# Fitting a helical minibinder to a PIN domain nuclease

How can a small protein cover exposed aromatic and aliphatic side chains while accommodating the charges and backbone polar groups around them? That is the problem posed by this site on a PIN domain nuclease, part of a toxin-antitoxin system from Bacteroidota. All structures and outcomes here are computed predictions, and real binding may differ.

Target sequence: MNYILDTHTLIWFMEGDVFLSTNAKTAREDEQNTKYVSTASLWEIAIKISLGKLLLKKPLEEFLDNLSQTNINILPLKFSHFLRISKLEFIHKDPFDRIIICQSLEENLRIIGKDPNFPAYGVNLFW

Starting binder sequence: MTFYDPIERRFEREHPGFDLSRLTPEEREIADRLARRDFEATGDEDAAVAFANFALLTALLEKQ

In silico complex, binder last:
């Protein structure tokens, strides 16, 4: 199965949060699953830290170093993704979530996350 | 409201090694639209400008 993590799920994966479902933990540990995180999630984390809106348990540099040692692949963004979301009418959604939704649809990836707003966009939510 | 000036000023401050003249008018318009939509939804100008700058940085990296 090919998965993309939303930003909250990435943070929980990396910080060892017991809040992860059994399914999310199993998906993380199964090497047959290909797991992605968007560059958008990394930017969201960096921007929110710089604005004082997010606090990680470890400094961002250590968070990124730990991420590089996992089997989670970083899915790069292209400007075409921003073009796509700029043309779509999304009401009431975080812009980083809109990028993740766009990549999920474009790359045919199942989203690992629990945000109840995602299914309305036609994405495949796994938790 | 337009966000061209706030986007450019913040970009130049944070990413001085990039040449903004390489951006097309369409790329600038998309960044402005992204910032405007985010600001209208949240009221947070700093976050809206930061997101727009992420889009522009992505565009400039593709041109390298």
């Amino acid at each position: 199965m090919n998965y993309i993590l939303d930003t909250h799920t990435l943070i929980w994966f990396m910080e060892g949060d017991v809040f992860l479902s059994t399914n999310a933990k199993t998906a993380r540990e199964d090497e047959q699953n290909t797991k992605y995180v968007s560059t958008a999630s990394l930017w969201e984390i960096a921007i929110k830290i710089s604005l004082g809106k997010l606090l990680l348990k470890k400094p961002l540099e250590e968070f990124l170093d730990n991420l590089s040692q996992t089997n989670i692949n970083i899915l790069p963004l292209k400007f075409s993704h921003f073009l796509r979301i700029s043309k779509l009418e999304f009401i009431h959604k975080d812009p980083f979530d809109r990028i993740i939704i766009c990549q999920s649809l474009e790359e045919n990836l199942r989203i690992i996350g629990k945000d109840p707003n995602f299914p309305a966009y036609g994405v495949n939510l796994f938790w | 409201m337009t966000f061209y000036d706030p986007i450019e000023r913040r970009f130049e401050r944070e990413h001085p090694g990039f040449d903004l003249s390489r951006l097309t008018p369409e790329e600038r318009e998309i960044a402005d639209r992204l910032a405007r939509r985010d600001f209208e939804a949240t009221g947070d100008e700093d976050a809206a400008v930061a997101f727009a700058n992420f889009a522009l940085l992505t565009a400039l990296l593709e041109k390298q």

Each variant is made by editing the current lead, initially the starting binder, and is compared with it.

## R33Q and L34V

In binder helix 2, Arg33 hydrogen-bonds to target Ser86, and Leu34 rests against target Phe82, Ile85 and Ser86. What does shortening both do?

Result: Predicted binding is weaker. No reliable pose emerges, perhaps because the shorter side chains cannot reach the target helix as well.

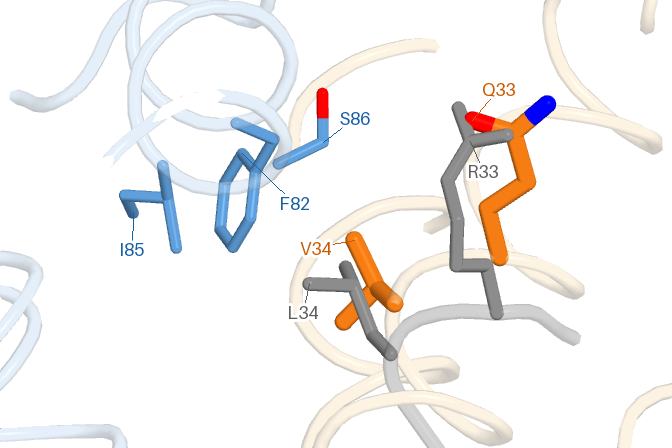
R33Q and L34V beside target Phe82, Ile85 and Ser86, with old side chains gray, new ones orange and target residues blue. These views use one predicted model apiece and draw its polar contacts as dashes; the text goes by what most predictions agree on, which may be fewer bonds.

## I30V and F54L

Binder Ile30 touches target Phe79 and Leu83, while Phe54, in helix 3, meets target Ala40, Trp43, Leu77, Phe82 and Phe96. How do smaller hydrophobic residues fare?

Result: The variant outperforms the start in silico and becomes the current lead. Val30 keeps the same partners, and Leu54 retains target Trp43, Leu77 and Phe82, although binder Asp38 loses its salt bridge to target Arg98. The contacts alone do not explain the gain.

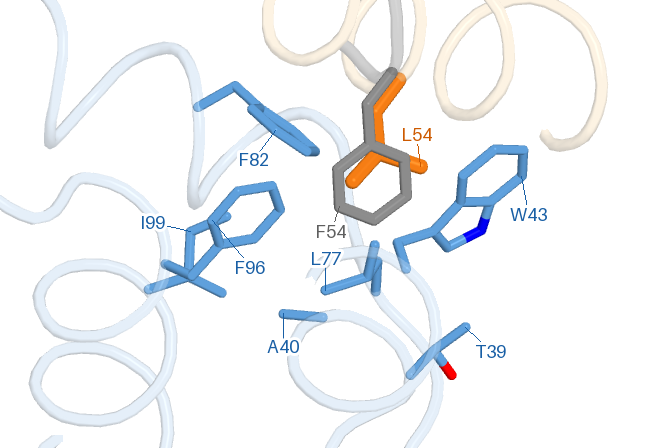
F54L among target Ala40, Trp43, Leu77, Phe82 and Phe96.

## R37L and L54Q

Binder Arg37 hydrogen-bonds to the target backbone at Ser86 and Leu88 and touches Phe90; binder Leu54 contacts target Trp43, Leu77 and Phe82. What if the polar position turns nonpolar, and vice versa?

Result: Predicted binding is far weaker, with no dependable placement. Leucine's side chain cannot donate hydrogen bonds, and glutamine brings an amide into a hydrophobic patch, so either edit could be responsible.

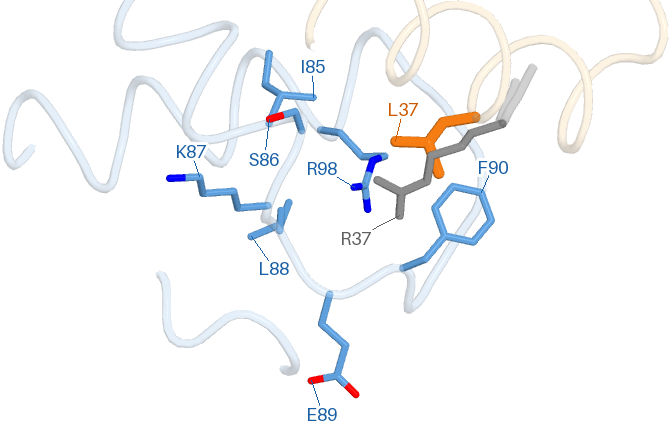
R37L near target Ser86, Leu88, Phe90 and Arg98.

## L57I and A59V

In binder helix 3, Leu57 lies against target Trp43 and Ala59 against target Phe79. What follows when both side chains branch next to the backbone?

Result: This pair underperforms badly in silico, leaving the pose uncertain. Such beta-branched residues suit helices less well and may also crowd the target's rings.

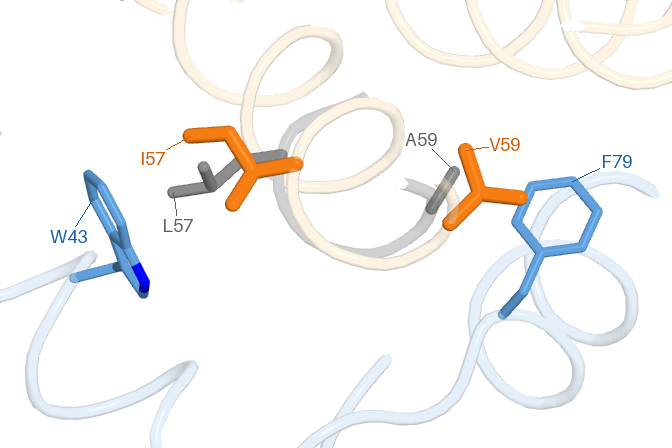
L57I and A59V with target Trp43 and Phe79.

## E26L and F51W

Binder Glu26 only grazes target Leu83, whereas binder Phe51 sits among target Phe82, Pro95, Phe96 and Ile99. What comes of removing the charge and enlarging the ring?

Result: Predicted binding is stronger, and both edits enter the current lead. Trp51 trades target Phe82 for Trp43, Leu26 makes no consistent contact, and binder Leu54 leaves target Leu77. The pocket apparently accepts a larger aromatic, though Leu26 might contribute by stabilizing its helix.

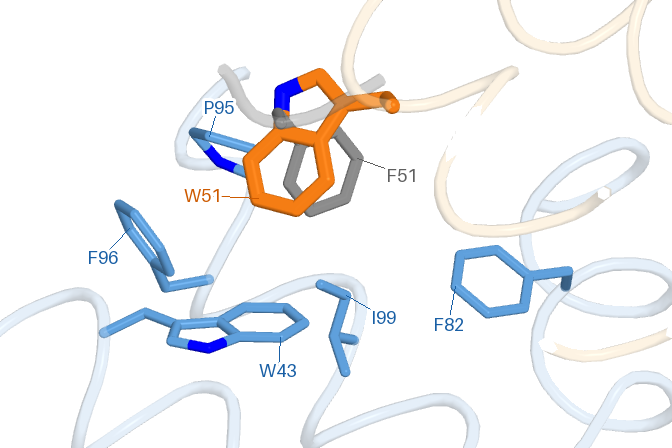
F51W amid target Trp43, Phe82, Pro95, Phe96 and Ile99.

## R37Q and W51F

Binder Arg37 hydrogen-bonds to the target backbone at Ser86 and Leu88, close to target Arg98. Binder Trp51 contacts target Trp43, Pro95, Phe96 and Ile99. How does a neutral amide fare alongside a restored phenylalanine?

Result: It outperforms the current lead in silico and replaces it. Gln37 keeps the Ser86 bond, and Phe51 fits against target Phe82, Ile85, Pro95, Phe96 and Ile99. Binder Asp44 also gains a salt bridge to target Lys53. Relief of repulsion between the arginines is plausible, but neither edit is isolated.

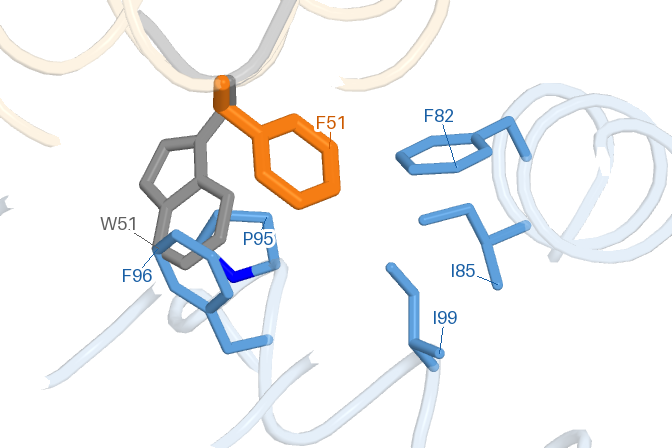
W51F near target Phe82, Ile85, Pro95, Phe96 and Ile99, with the old binder overlaid on the new pose.

## A50L and F51I

Binder Ala50 touches target Ile47, and binder Phe51 spans the target pocket from Phe82 to Phe96. What happens when bulk shifts from position 51 to its neighbor?

Result: Predicted binding is much weaker. Leu50 gains no partner, while Ile51 reaches only target Pro95 and Phe96, suggesting an underfilled pocket.

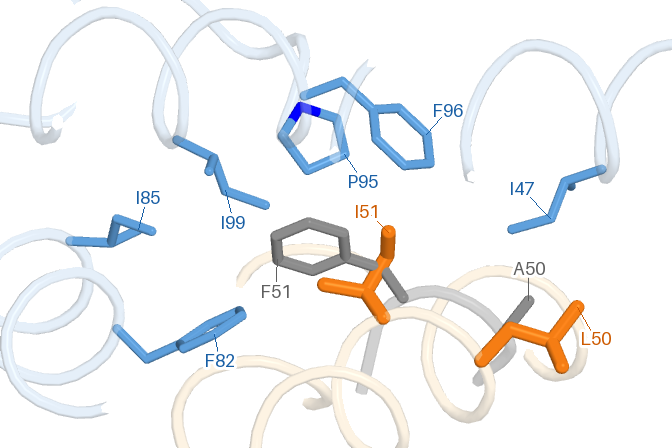
A50L and F51I beside target Ile47, Phe82, Pro95 and Phe96.

## A41L and F51M

Binder Ala41 meets target Phe90 and Lys93, and binder Phe51 occupies the pocket lined by target Phe82 and Phe96. How do leucine and methionine compare?

Result: The variant underperforms by a wide margin in silico and cannot be placed with confidence. Flexible methionine may replace a flat ring poorly, or Leu41 may be too bulky.

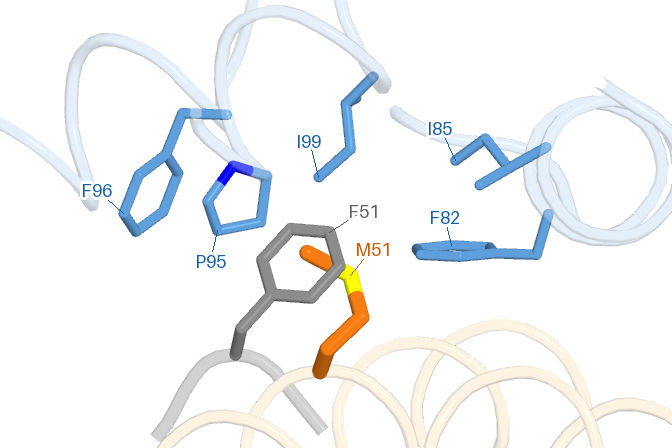
F51M among target Phe82, Ile85, Pro95, Phe96 and Ile99.

## Q37L and L54Q

Binder Gln37 bonds to the backbone of target Ser86 and touches Phe90, while binder Leu54 adjoins target Trp43, Leu77 and Phe82. What does swapping them do?

Result: Far weaker binding is predicted, without a trustworthy pose. Composition is unchanged, so the location of the polar group probably matters.

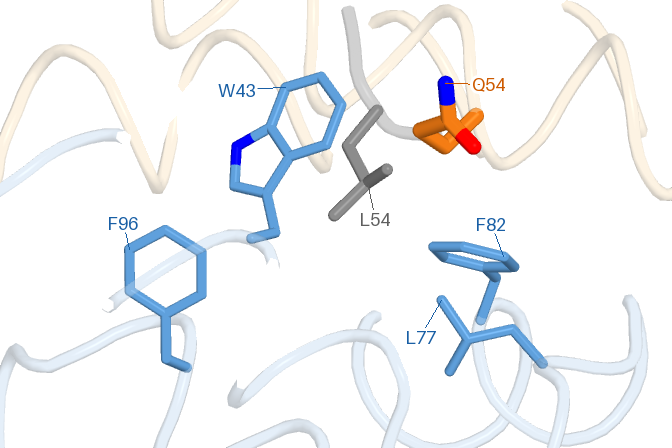
L54Q facing target Trp43, Leu77, Phe82 and Phe96.

## A47M and L57F

Binder Ala47, early in helix 3, scarcely reaches target Leu51 and Lys53; binder Leu57 leans on target Trp43. What is the effect of enlarging both?

Result: Stronger predicted binding makes this the current lead. Met47 lies across target Ile47, Lys48, Leu51 and Lys53, Phe57 stays on target Trp43, and binder Asp46 picks up target Leu51. Methionine may cover exposed hydrocarbon, including the lysine stems, and the pairing of aromatic rings could also help.

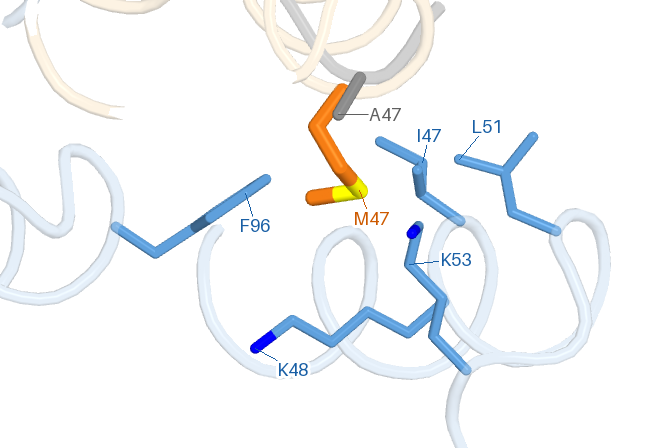
A47M alongside target Ile47, Lys48, Leu51 and Lys53.

## L34F and E62L

Binder Leu34 contacts target Phe82, Ile85 and Ser86, and binder Glu62 hydrogen-bonds to the backbone of target Phe79. How are a ring at 34 and a nonpolar residue at 62 received?

Result: In silico, the pair underperforms severely, and its position is unclear. Phe34 may crowd the target helix, while Leu62 lacks a side-chain hydrogen-bond acceptor.

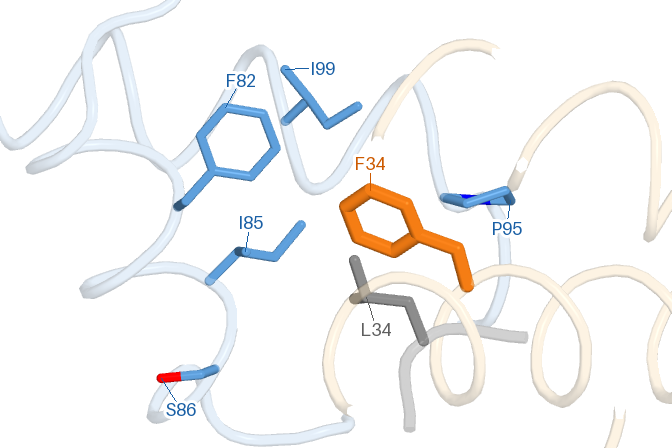
L34F next to target Phe82, Ile85 and Ser86.

## F51V and F57V

Binder Phe51 nestles among target Phe82, Ile85, Pro95, Phe96 and Ile99, and binder Phe57 meets target Trp43. What if both become valine?

Result: Predicted binding is weaker. Val51 keeps only target Pro95 and Phe96, and Val57 has no lasting contact. Valine is probably too short to stand in for these rings.

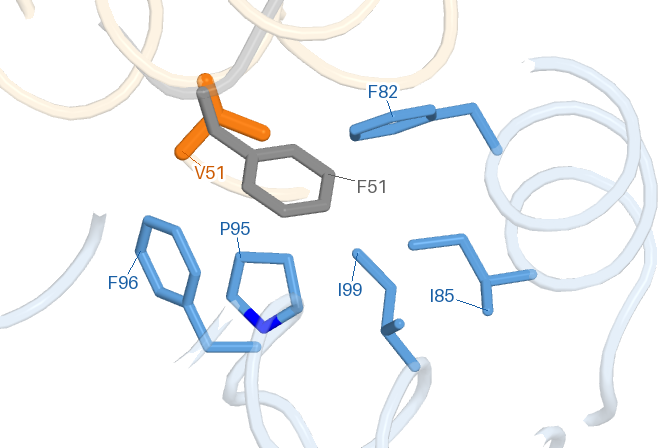
F51V with target Phe82, Ile85, Pro95, Phe96 and Ile99.

## L34E and A55L

Binder Leu34 and Ala55 both touch target Phe82, with Leu34 also covering target Ile85 and Ser86. What do added charge and bulk do here?

Result: The variant greatly underperforms in silico. Glu34 only brushes target Ile85 and Ser86, and binder Arg33 and Gln37 lose their hydrogen bonds to Ser86. Leu55 reaches target Phe79 and Phe82. The carboxylate likely resists burial, though Leu55 could also wedge the chains apart.

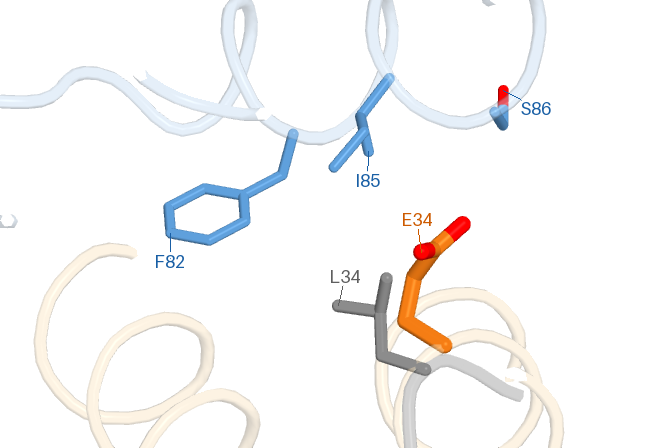
L34E opposite target Phe82, Ile85 and Ser86.

## Q37L and M47A

Binder Gln37 engages the target's Ser86 backbone and Phe90, while binder Met47 covers target Ile47, Lys48, Leu51 and Lys53. How do leucine and alanine perform in their place?

Result: Predicted binding is far weaker. Leu37 merely skims target Ser86 and Phe90, and Ala47 hardly meets target Leu51. The lost hydrogen bond and lost packing may both contribute.

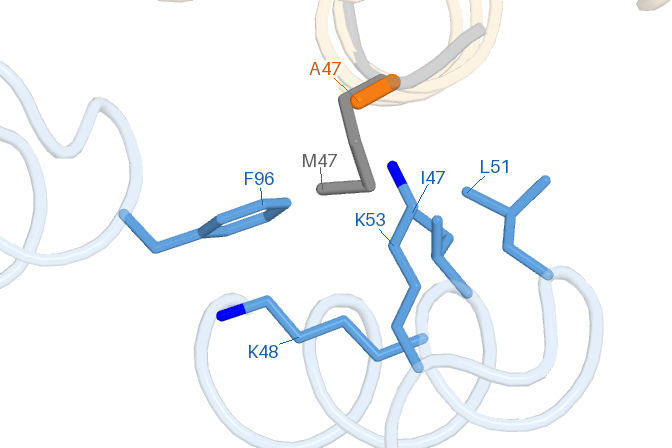
M47A near target Ile47, Lys48, Leu51 and Lys53.

## E27I and D44W

Binder Glu27 rests on target Phe79, and Asp44, in a binder loop, forms a salt bridge with target Lys53. What happens when both acids turn hydrophobic?

Result: Much weaker binding is predicted, and no convincing pose appears. Tryptophan cannot form the salt bridge, a possible cause that cannot be separated from the effect of E27I.

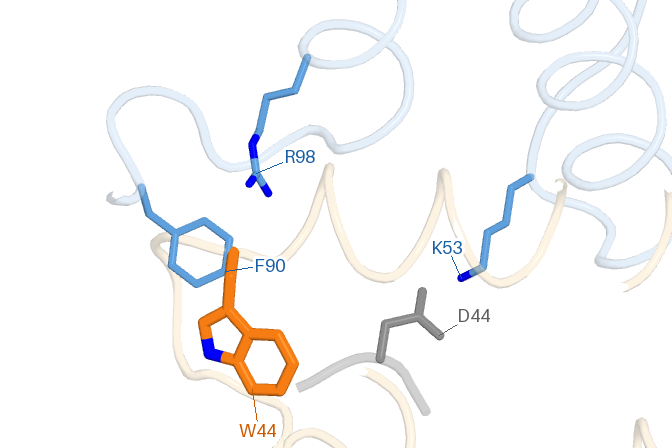
D44W with target Lys53, Phe90 and Arg98, the variant superimposed on the earlier design's pose.

## D46I and E62Y

Binder Asp46 touches target Leu51, and binder Glu62 lies against target Phe79, bonding to its backbone. What follows from replacing these acids at opposite ends of helix 3?

Result: This variant underperforms heavily in silico. Ile46 keeps its partner, Tyr62 bonds to the backbone of target Leu77 instead, and binder Met47 loses target Leu51 and Lys53. Despite new contacts elsewhere, the helix may sit less favorably.

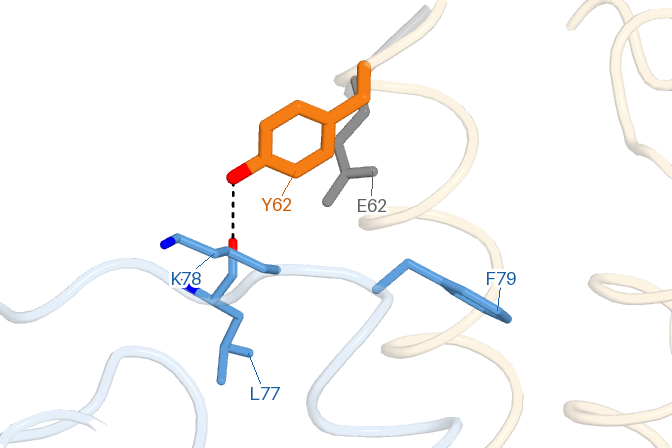
E62Y beside target Leu77, Lys78 and Phe79.

## What this target wants from a binder

The best design overall carries E26L, I30V, R37Q, A47M, F54L and L57F, and its predicted binding is far stronger than the start's.

Final binder sequence: MTFYDPIERRFEREHPGFDLSRLTPLEREVADRLARQDFEATGDEDMAVAFANLALFTALLEKQ

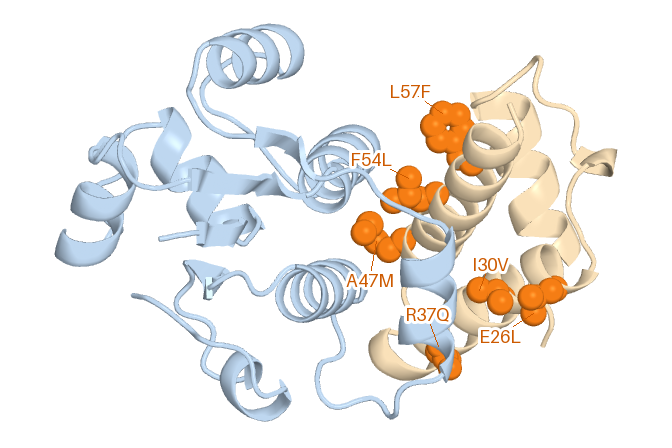
The final complex, with the target pale blue, the binder pale orange and side chains that differ from the start as orange spheres.

The predictions favor a hydrophobic center carried by binder helices 2 and 3. An aromatic residue at 51 fills the pocket around target Pro95, Phe96 and Ile99, and leucines at 34 and 54 meet target Phe82. Methionine at 47 covers the patch around target Leu51, phenylalanine at 57 faces target Trp43, and small residues at 30, 55 and 59 fit beside target Phe79 and Phe82.

Around that center, they favor polar binder residues with specific partners: Arg33 and Gln37 for target Ser86, Asp44 for target Lys53, and Glu62 for the backbone of target Phe79.

They disfavor nonaromatic residues at 51, polar or charged ones at 34 and 54, and hydrophobic replacements for the polar contacts. Because the edits come in pairs, each preference for a single position remains an inference.